# Side-chain changes in a minibinder against an Entamoeba ubiquitin-conjugating enzyme

The site on this Entamoeba ubiquitin-conjugating enzyme family protein posed a mixed chemical problem. A helix carried hydrophobic side chains among basic ones, and nearby loops offered proline and aromatic rings beside serine hydroxyls. A binder had to cover nonpolar surface while accommodating the charged and polar groups around it. All structures and binding outcomes described here were computed, and none was measured.

Target sequence: MNQASPICRKKISIEMKQCQQQKDPLIIQRFDPNNILNCYYIFIGPKDTPYEGGMYFGKVTLPFDYPFRPPSIEMFTPSGRFKPNQKICISISNFHPETWSPSYNVFSVLMGLLSFMTGTDCGVGSFNDSDSKKRQYAKDSIRWNQGFKLFQDVFPEYC

Starting binder, 82 residues: SVKRVARDLAFQADSLVVILRFFVEDGDDDFEDAYQPPQVKKLKKLMDKFTKGYTPEEKKEAIEKFIKILKKLKKRLAKIAQ

In the starting model, the binder's first helix laid F11, S15, V18 and I19 across the target loops bearing P67, F68, W100 and P102, while its D14 hydrogen-bonded to target S101. Binder F22, D26, Y35, Q36 and V40 met the target helix at P6, I7 and K10. Each design was made from, and compared with, the best so far, called the baseline. All changes refer to the binder.

## L77F

L77F left the predicted ranking essentially unchanged and was not kept. Neither leucine nor phenylalanine at this position in the fourth helix made lasting contact with the target.

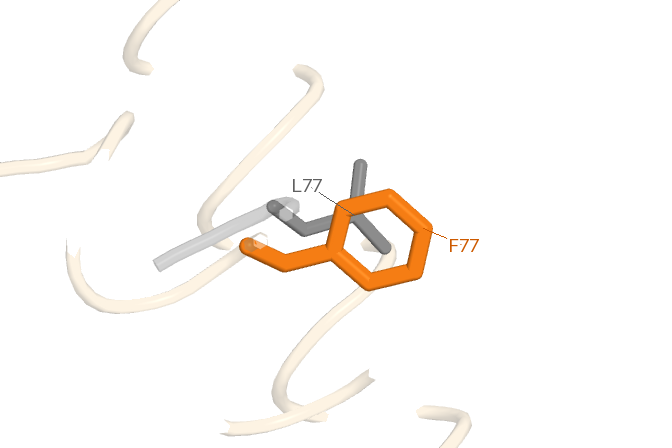
L77F, with no target residue near enough to draw; close-ups show old side chains in gray, new ones in orange and target residues in blue. Only one of the repeated predictions is pictured each time, with dashes for its possible hydrogen bonds; only those that persist from model to model count as bonds in the text.

## V18P

With V18P, predicted binding was far weaker. Valine in the first helix had rested against target P67, F68 and P102, whereas the variant could not be placed reliably. Proline lacks a backbone amide hydrogen and probably distorted this interface helix.

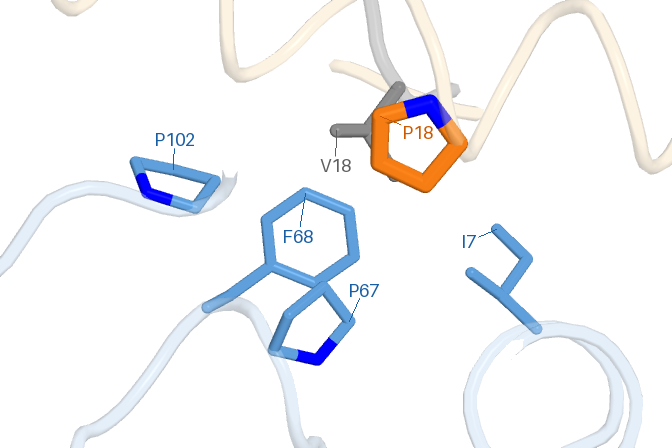
V18P with target I7, P67, F68 and P102.

## V18I

V18I scored level with the baseline and was not adopted. Isoleucine met the same target residues as valine, P67, F68 and P102, so the extra methylene appeared to be tolerated without adding anything.

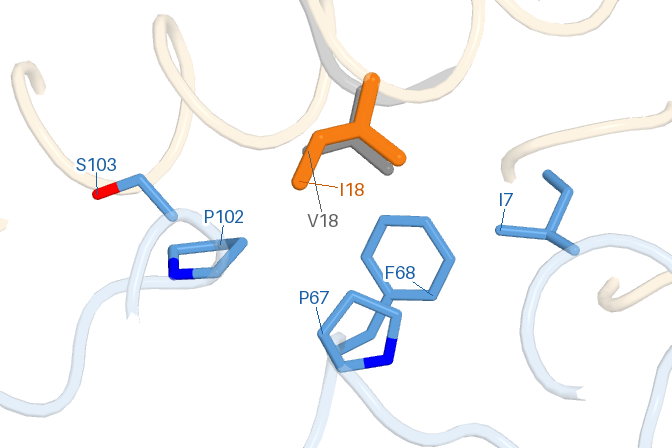
V18I with target I7, P67, F68, P102 and S103.

## R4E/V18A/Q39R

R4E/V18A/Q39R came out far behind in the prediction, with no dependable binding geometry. Only V18 had been in steady contact with the target. The design shortened that side chain, reversed a charge in the first helix and added one in the third, and these effects could not be separated.

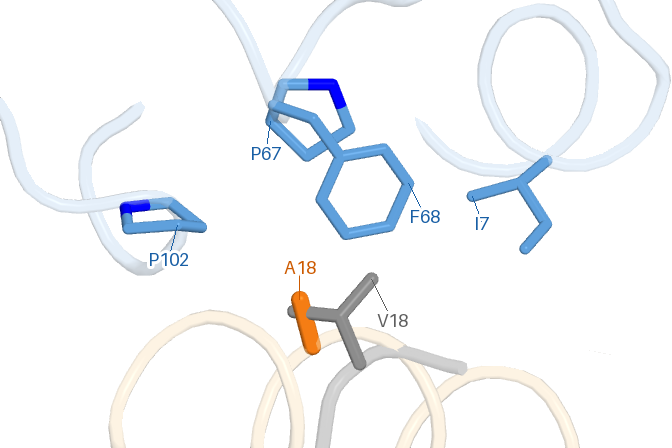
V18A with target I7, P67, F68 and P102.

## E25D/A34F/P37E

E25D/A34F/P37E outperformed the starting design in silico and became the baseline. None of the original residues had steadily engaged the target. Now F34, in the second helix, lay against target I7, and E37, in the following loop, against P6 and I7, while D25 remained unengaged.

The binder also shifted. Its F22 left target P6 and I7 and gained K11 and I14, its D33 reached P6, and its V18 lost F68. Fuller coverage of the target helix's hydrophobic surface may explain the gain, although no single change could be credited.

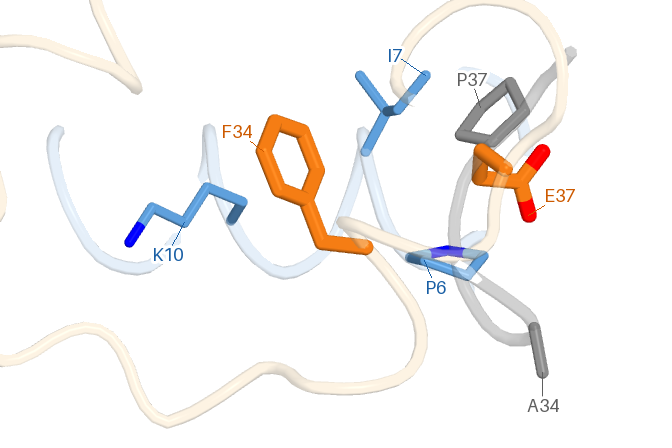
P37E and A34F with target P6, I7 and K10, the old binder laid onto the new pose.

## R7H/F31L/D33Y

R7H/F31L/D33Y ranked lower than the baseline. Histidine kept the arginine's contact with target E98 and added a hydrogen bond to its backbone. In the second helix, however, L31 only grazed target K10, where phenylalanine had lain along R9 and K10. Y33 still touched target P6 and R9 but could not reproduce the aspartate's salt bridge to R9, a plausible source of the decline.

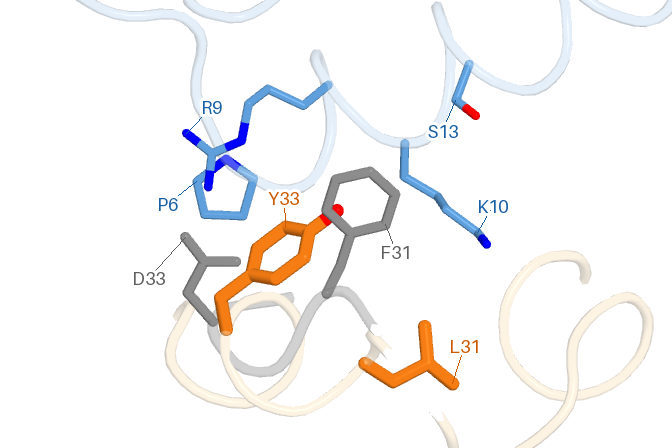
D33Y and F31L with target P6, R9, K10 and S13.

## F11W

F11W underperformed in silico. Tryptophan met target F68 and P102 just as phenylalanine had, and binder D28 gained a salt bridge to target K17. The contacts did not account for the loss, though the larger ring may have fitted this loop surface less well.

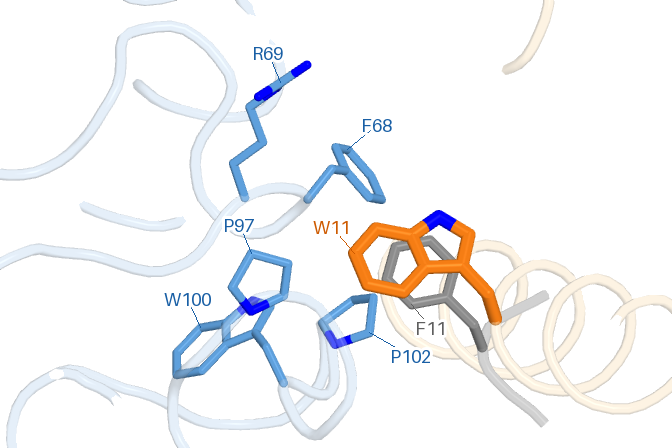
F11W with target F68, R69, P97, W100 and P102.

## L20N/E37A/Q39L

Predicted binding was much weaker for L20N/E37A/Q39L, which yielded no trustworthy placement. L20 had made no steady target contact, and Q39 had only brushed target I7 and F68. Alanine may have been too short to replace E37 against target P6 and I7, or asparagine may have destabilized the first helix.

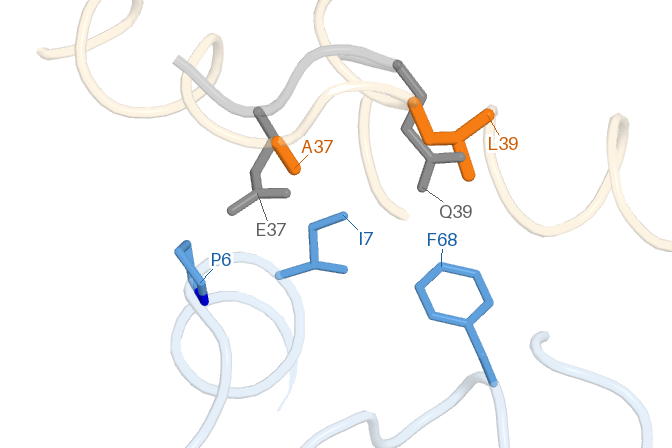
E37A and Q39L with target P6, I7 and F68, the variant laid onto the earlier design's pose.

## V17I

V17I came out about even in the prediction, and the baseline stood. Valine at this first-helix position had no steady partner, and isoleucine reached only the fringe of target S103.

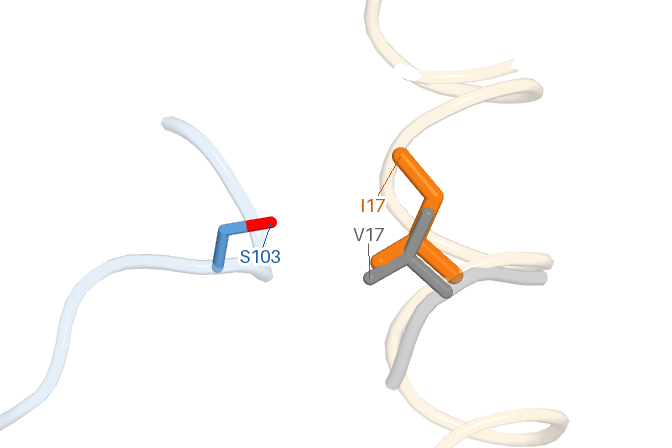
V17I with target S103.

## D26E/Q39R/V40L

D26E/Q39R/V40L scored below the baseline. Loop position 26 stayed unengaged, R39 lost the glutamine's faint contacts, and L40 met target I7 as valine had. Binder F22 gained I7, but E37 lost both P6 and I7, suggesting that the larger third-helix residues had disturbed the neighboring loop.

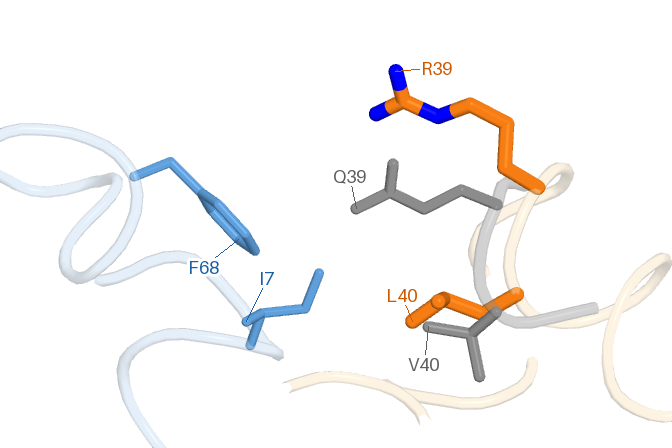
V40L and Q39R with target I7 and F68.

## F31D

F31D ranked about the same as the baseline and was not retained. The ring's contacts with target R9 and K10 gave way to a glancing contact with K10. An aromatic residue thus seemed dispensable here, perhaps because an acid also suited the basic surroundings.

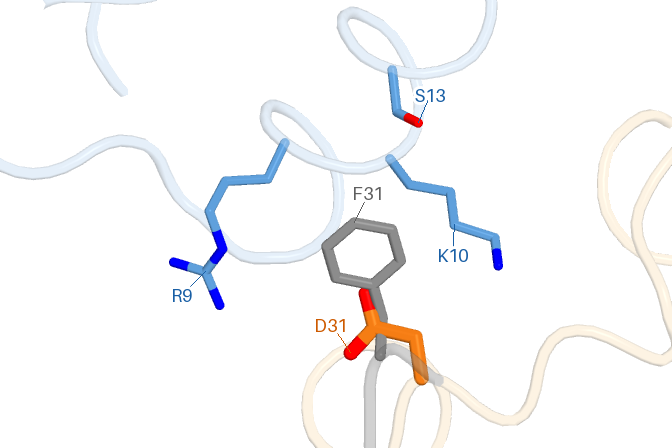
F31D with target R9, K10 and S13.

## F22M

F22M came out ahead in the prediction and became the baseline. Methionine, in the first helix, preserved the contacts with target K10, K11 and I14 and added I7. Its flexible chain probably fitted among the isoleucines and lysine stems better than a rigid ring. Elsewhere, binder D14 gained contact with target S103, including a hydrogen bond to its backbone, and binder K74 hydrogen-bonded to target S101.

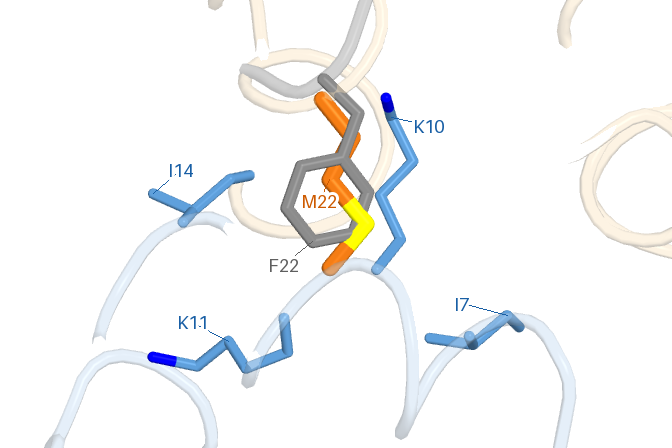
F22M with target I7, K10, K11 and I14.

## R7Y/D14E/F34R

R7Y/D14E/F34R ranked far lower, and its position on the target was uncertain. Binder R7 had only skimmed target E98, but D14 had hydrogen-bonded to target S101 and S103, and F34 had covered target I7 and K10. Glutamate may have overshot the serines, and arginine would have brought positive charge to an already basic helix.

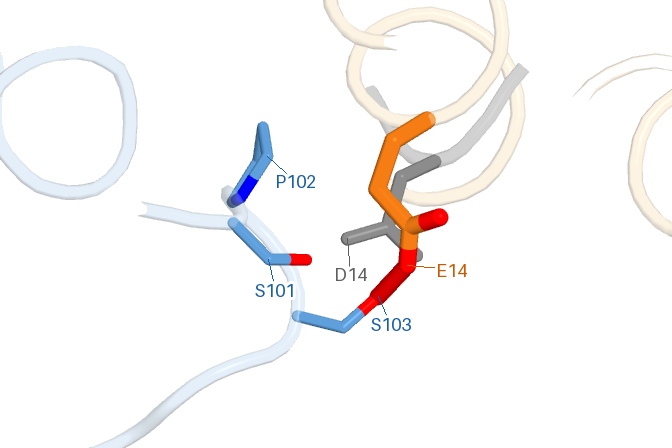
D14E with target S101, P102 and S103.

## F11L/F31H/V40S

F11L/F31H/V40S scored far below the baseline. H31 met target R9, K10 and S13 and hydrogen-bonded to the serine. However, L11 lost target F68 and only grazed W100 and P102, while S40 lost target I7. Binder V18 gained target P67, but D14 loosened from S103 and Q39 left I7. Reduced hydrophobic contact in both regions probably outweighed the new bond.

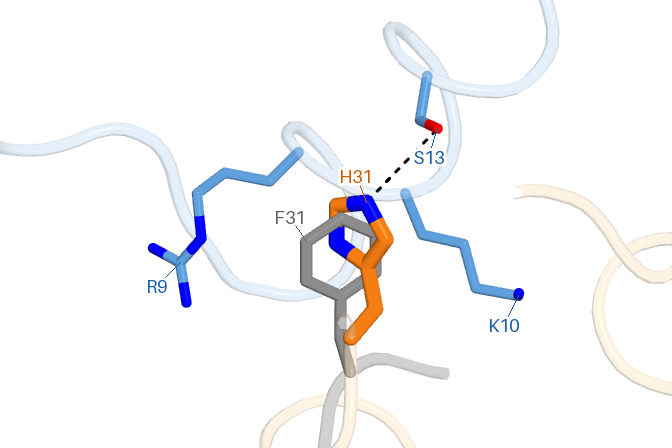
F31H with target R9, K10 and S13.

## F11Y/D26S/E37Y

F11Y/D26S/E37Y underperformed by a wide margin in silico. Y11 kept target P102 but exchanged nonpolar contact with F68 for a hydrogen bond to its backbone. S26 hydrogen-bonded to target K10, where aspartate had only brushed K17, and Y37 kept I7 but lost P6. Binder D33 also lost its salt bridge to target R9, and F31 and Q39 disengaged. The added hydrogen bonds apparently did not compensate.

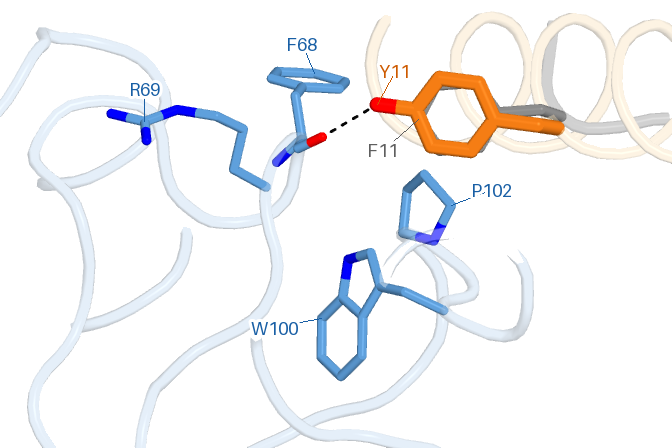
F11Y with target F68, R69, W100 and P102.

## F11V/M22D/F31M

For F11V/M22D/F31M, predicted binding was far weaker, and no reliable complex emerged. Valine removed the ring that had met target F68 and P102, and methionine replaced the one against K10. Aspartate put a short, charged group where M22 had spanned target I7, K10, K11 and I14, a likely mismatch despite the lysines.

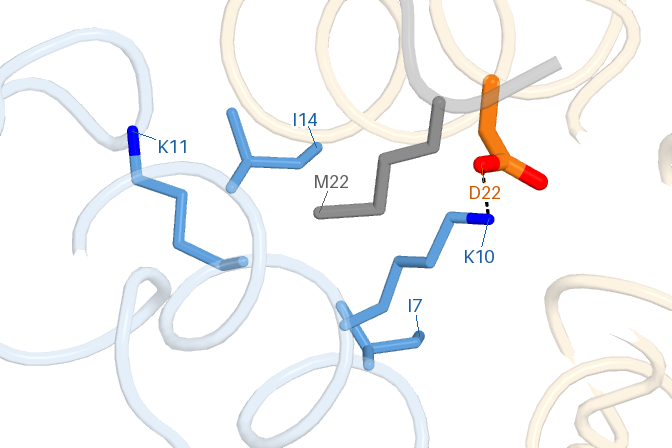
M22D with target I7, K10, K11 and I14.

## V18A/F31D/F66V

V18A/F31D/F66V ranked higher and became the baseline. A18 kept the valine's contact with target P102, and D31 stayed against target K10 while adding a salt bridge to it. Position 66, in the fourth helix, remained away from the interface. Binder M22 gained target P67, possibly using room freed by alanine, whereas D14 lost S103.

The salt bridge may have helped, but F31D alone had been neutral on an earlier baseline, so the gain belonged to the combination. The result also showed that alanine at 18, previously part of a poorly ranked design, could be accommodated.

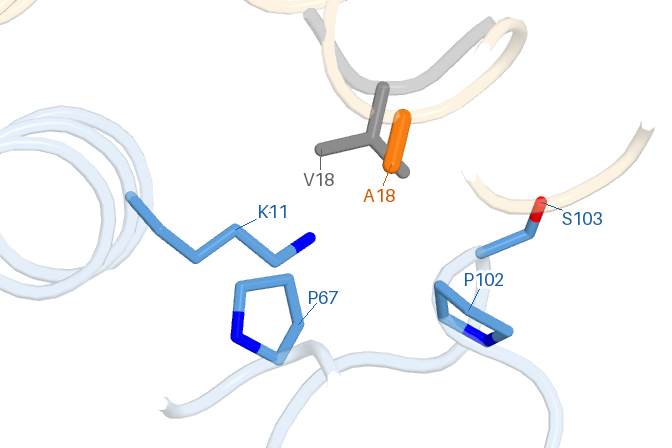
V18A with target K11, P67, P102 and S103.

## The best design

The V18A/F31D/F66V design was the best overall, carrying forward E25D/A34F/P37E and F22M. It ranked far above the start, and its interface was predicted with confidence.

Final sequence: SVKRVARDLAFQADSLVAILRMFVDDGDDDDEDFYQEPQVKKLKKLMDKFTKGYTPEEKKEAIEKVIKILKKLKKRLAKIAQ

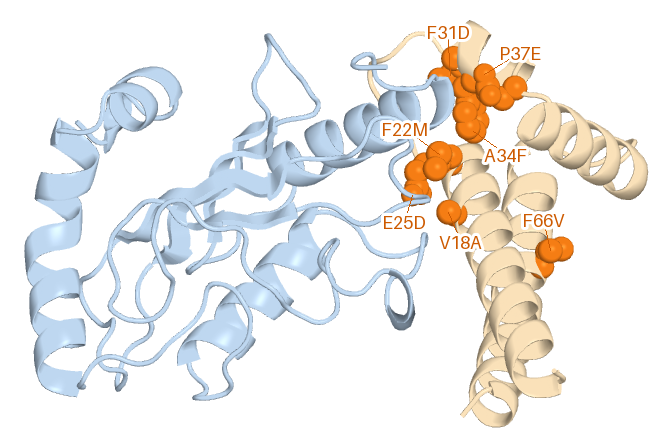
The final complex, with the target in pale blue, the binder in pale orange and side chains that differ from the start as orange spheres.

## What the predictions favored

At the target loops, the predictions favored phenylalanine at binder position 11 against F68 and P102, with S15 and I19 also covering F68 and a short aspartate at 14 bonding to S101. Position 18 accepted small or branched aliphatic residues.

At the target helix, they favored flexible, hydrophobic methionine at 22, with F34, E37 and V40 gathered around target I7. Aspartates at 31 and 33 paired with target K10 and R9, although the evidence for these and for positions 14, 34, 37 and 40 came from combined changes.

The predictions argued against proline at 18 and tryptophan at 11. Less directly, they disfavored other replacements of F11, charge at 22 or 34, and loss of coverage over target P6 and I7. New hydrogen bonds did not rescue designs that gave up hydrophobic contact.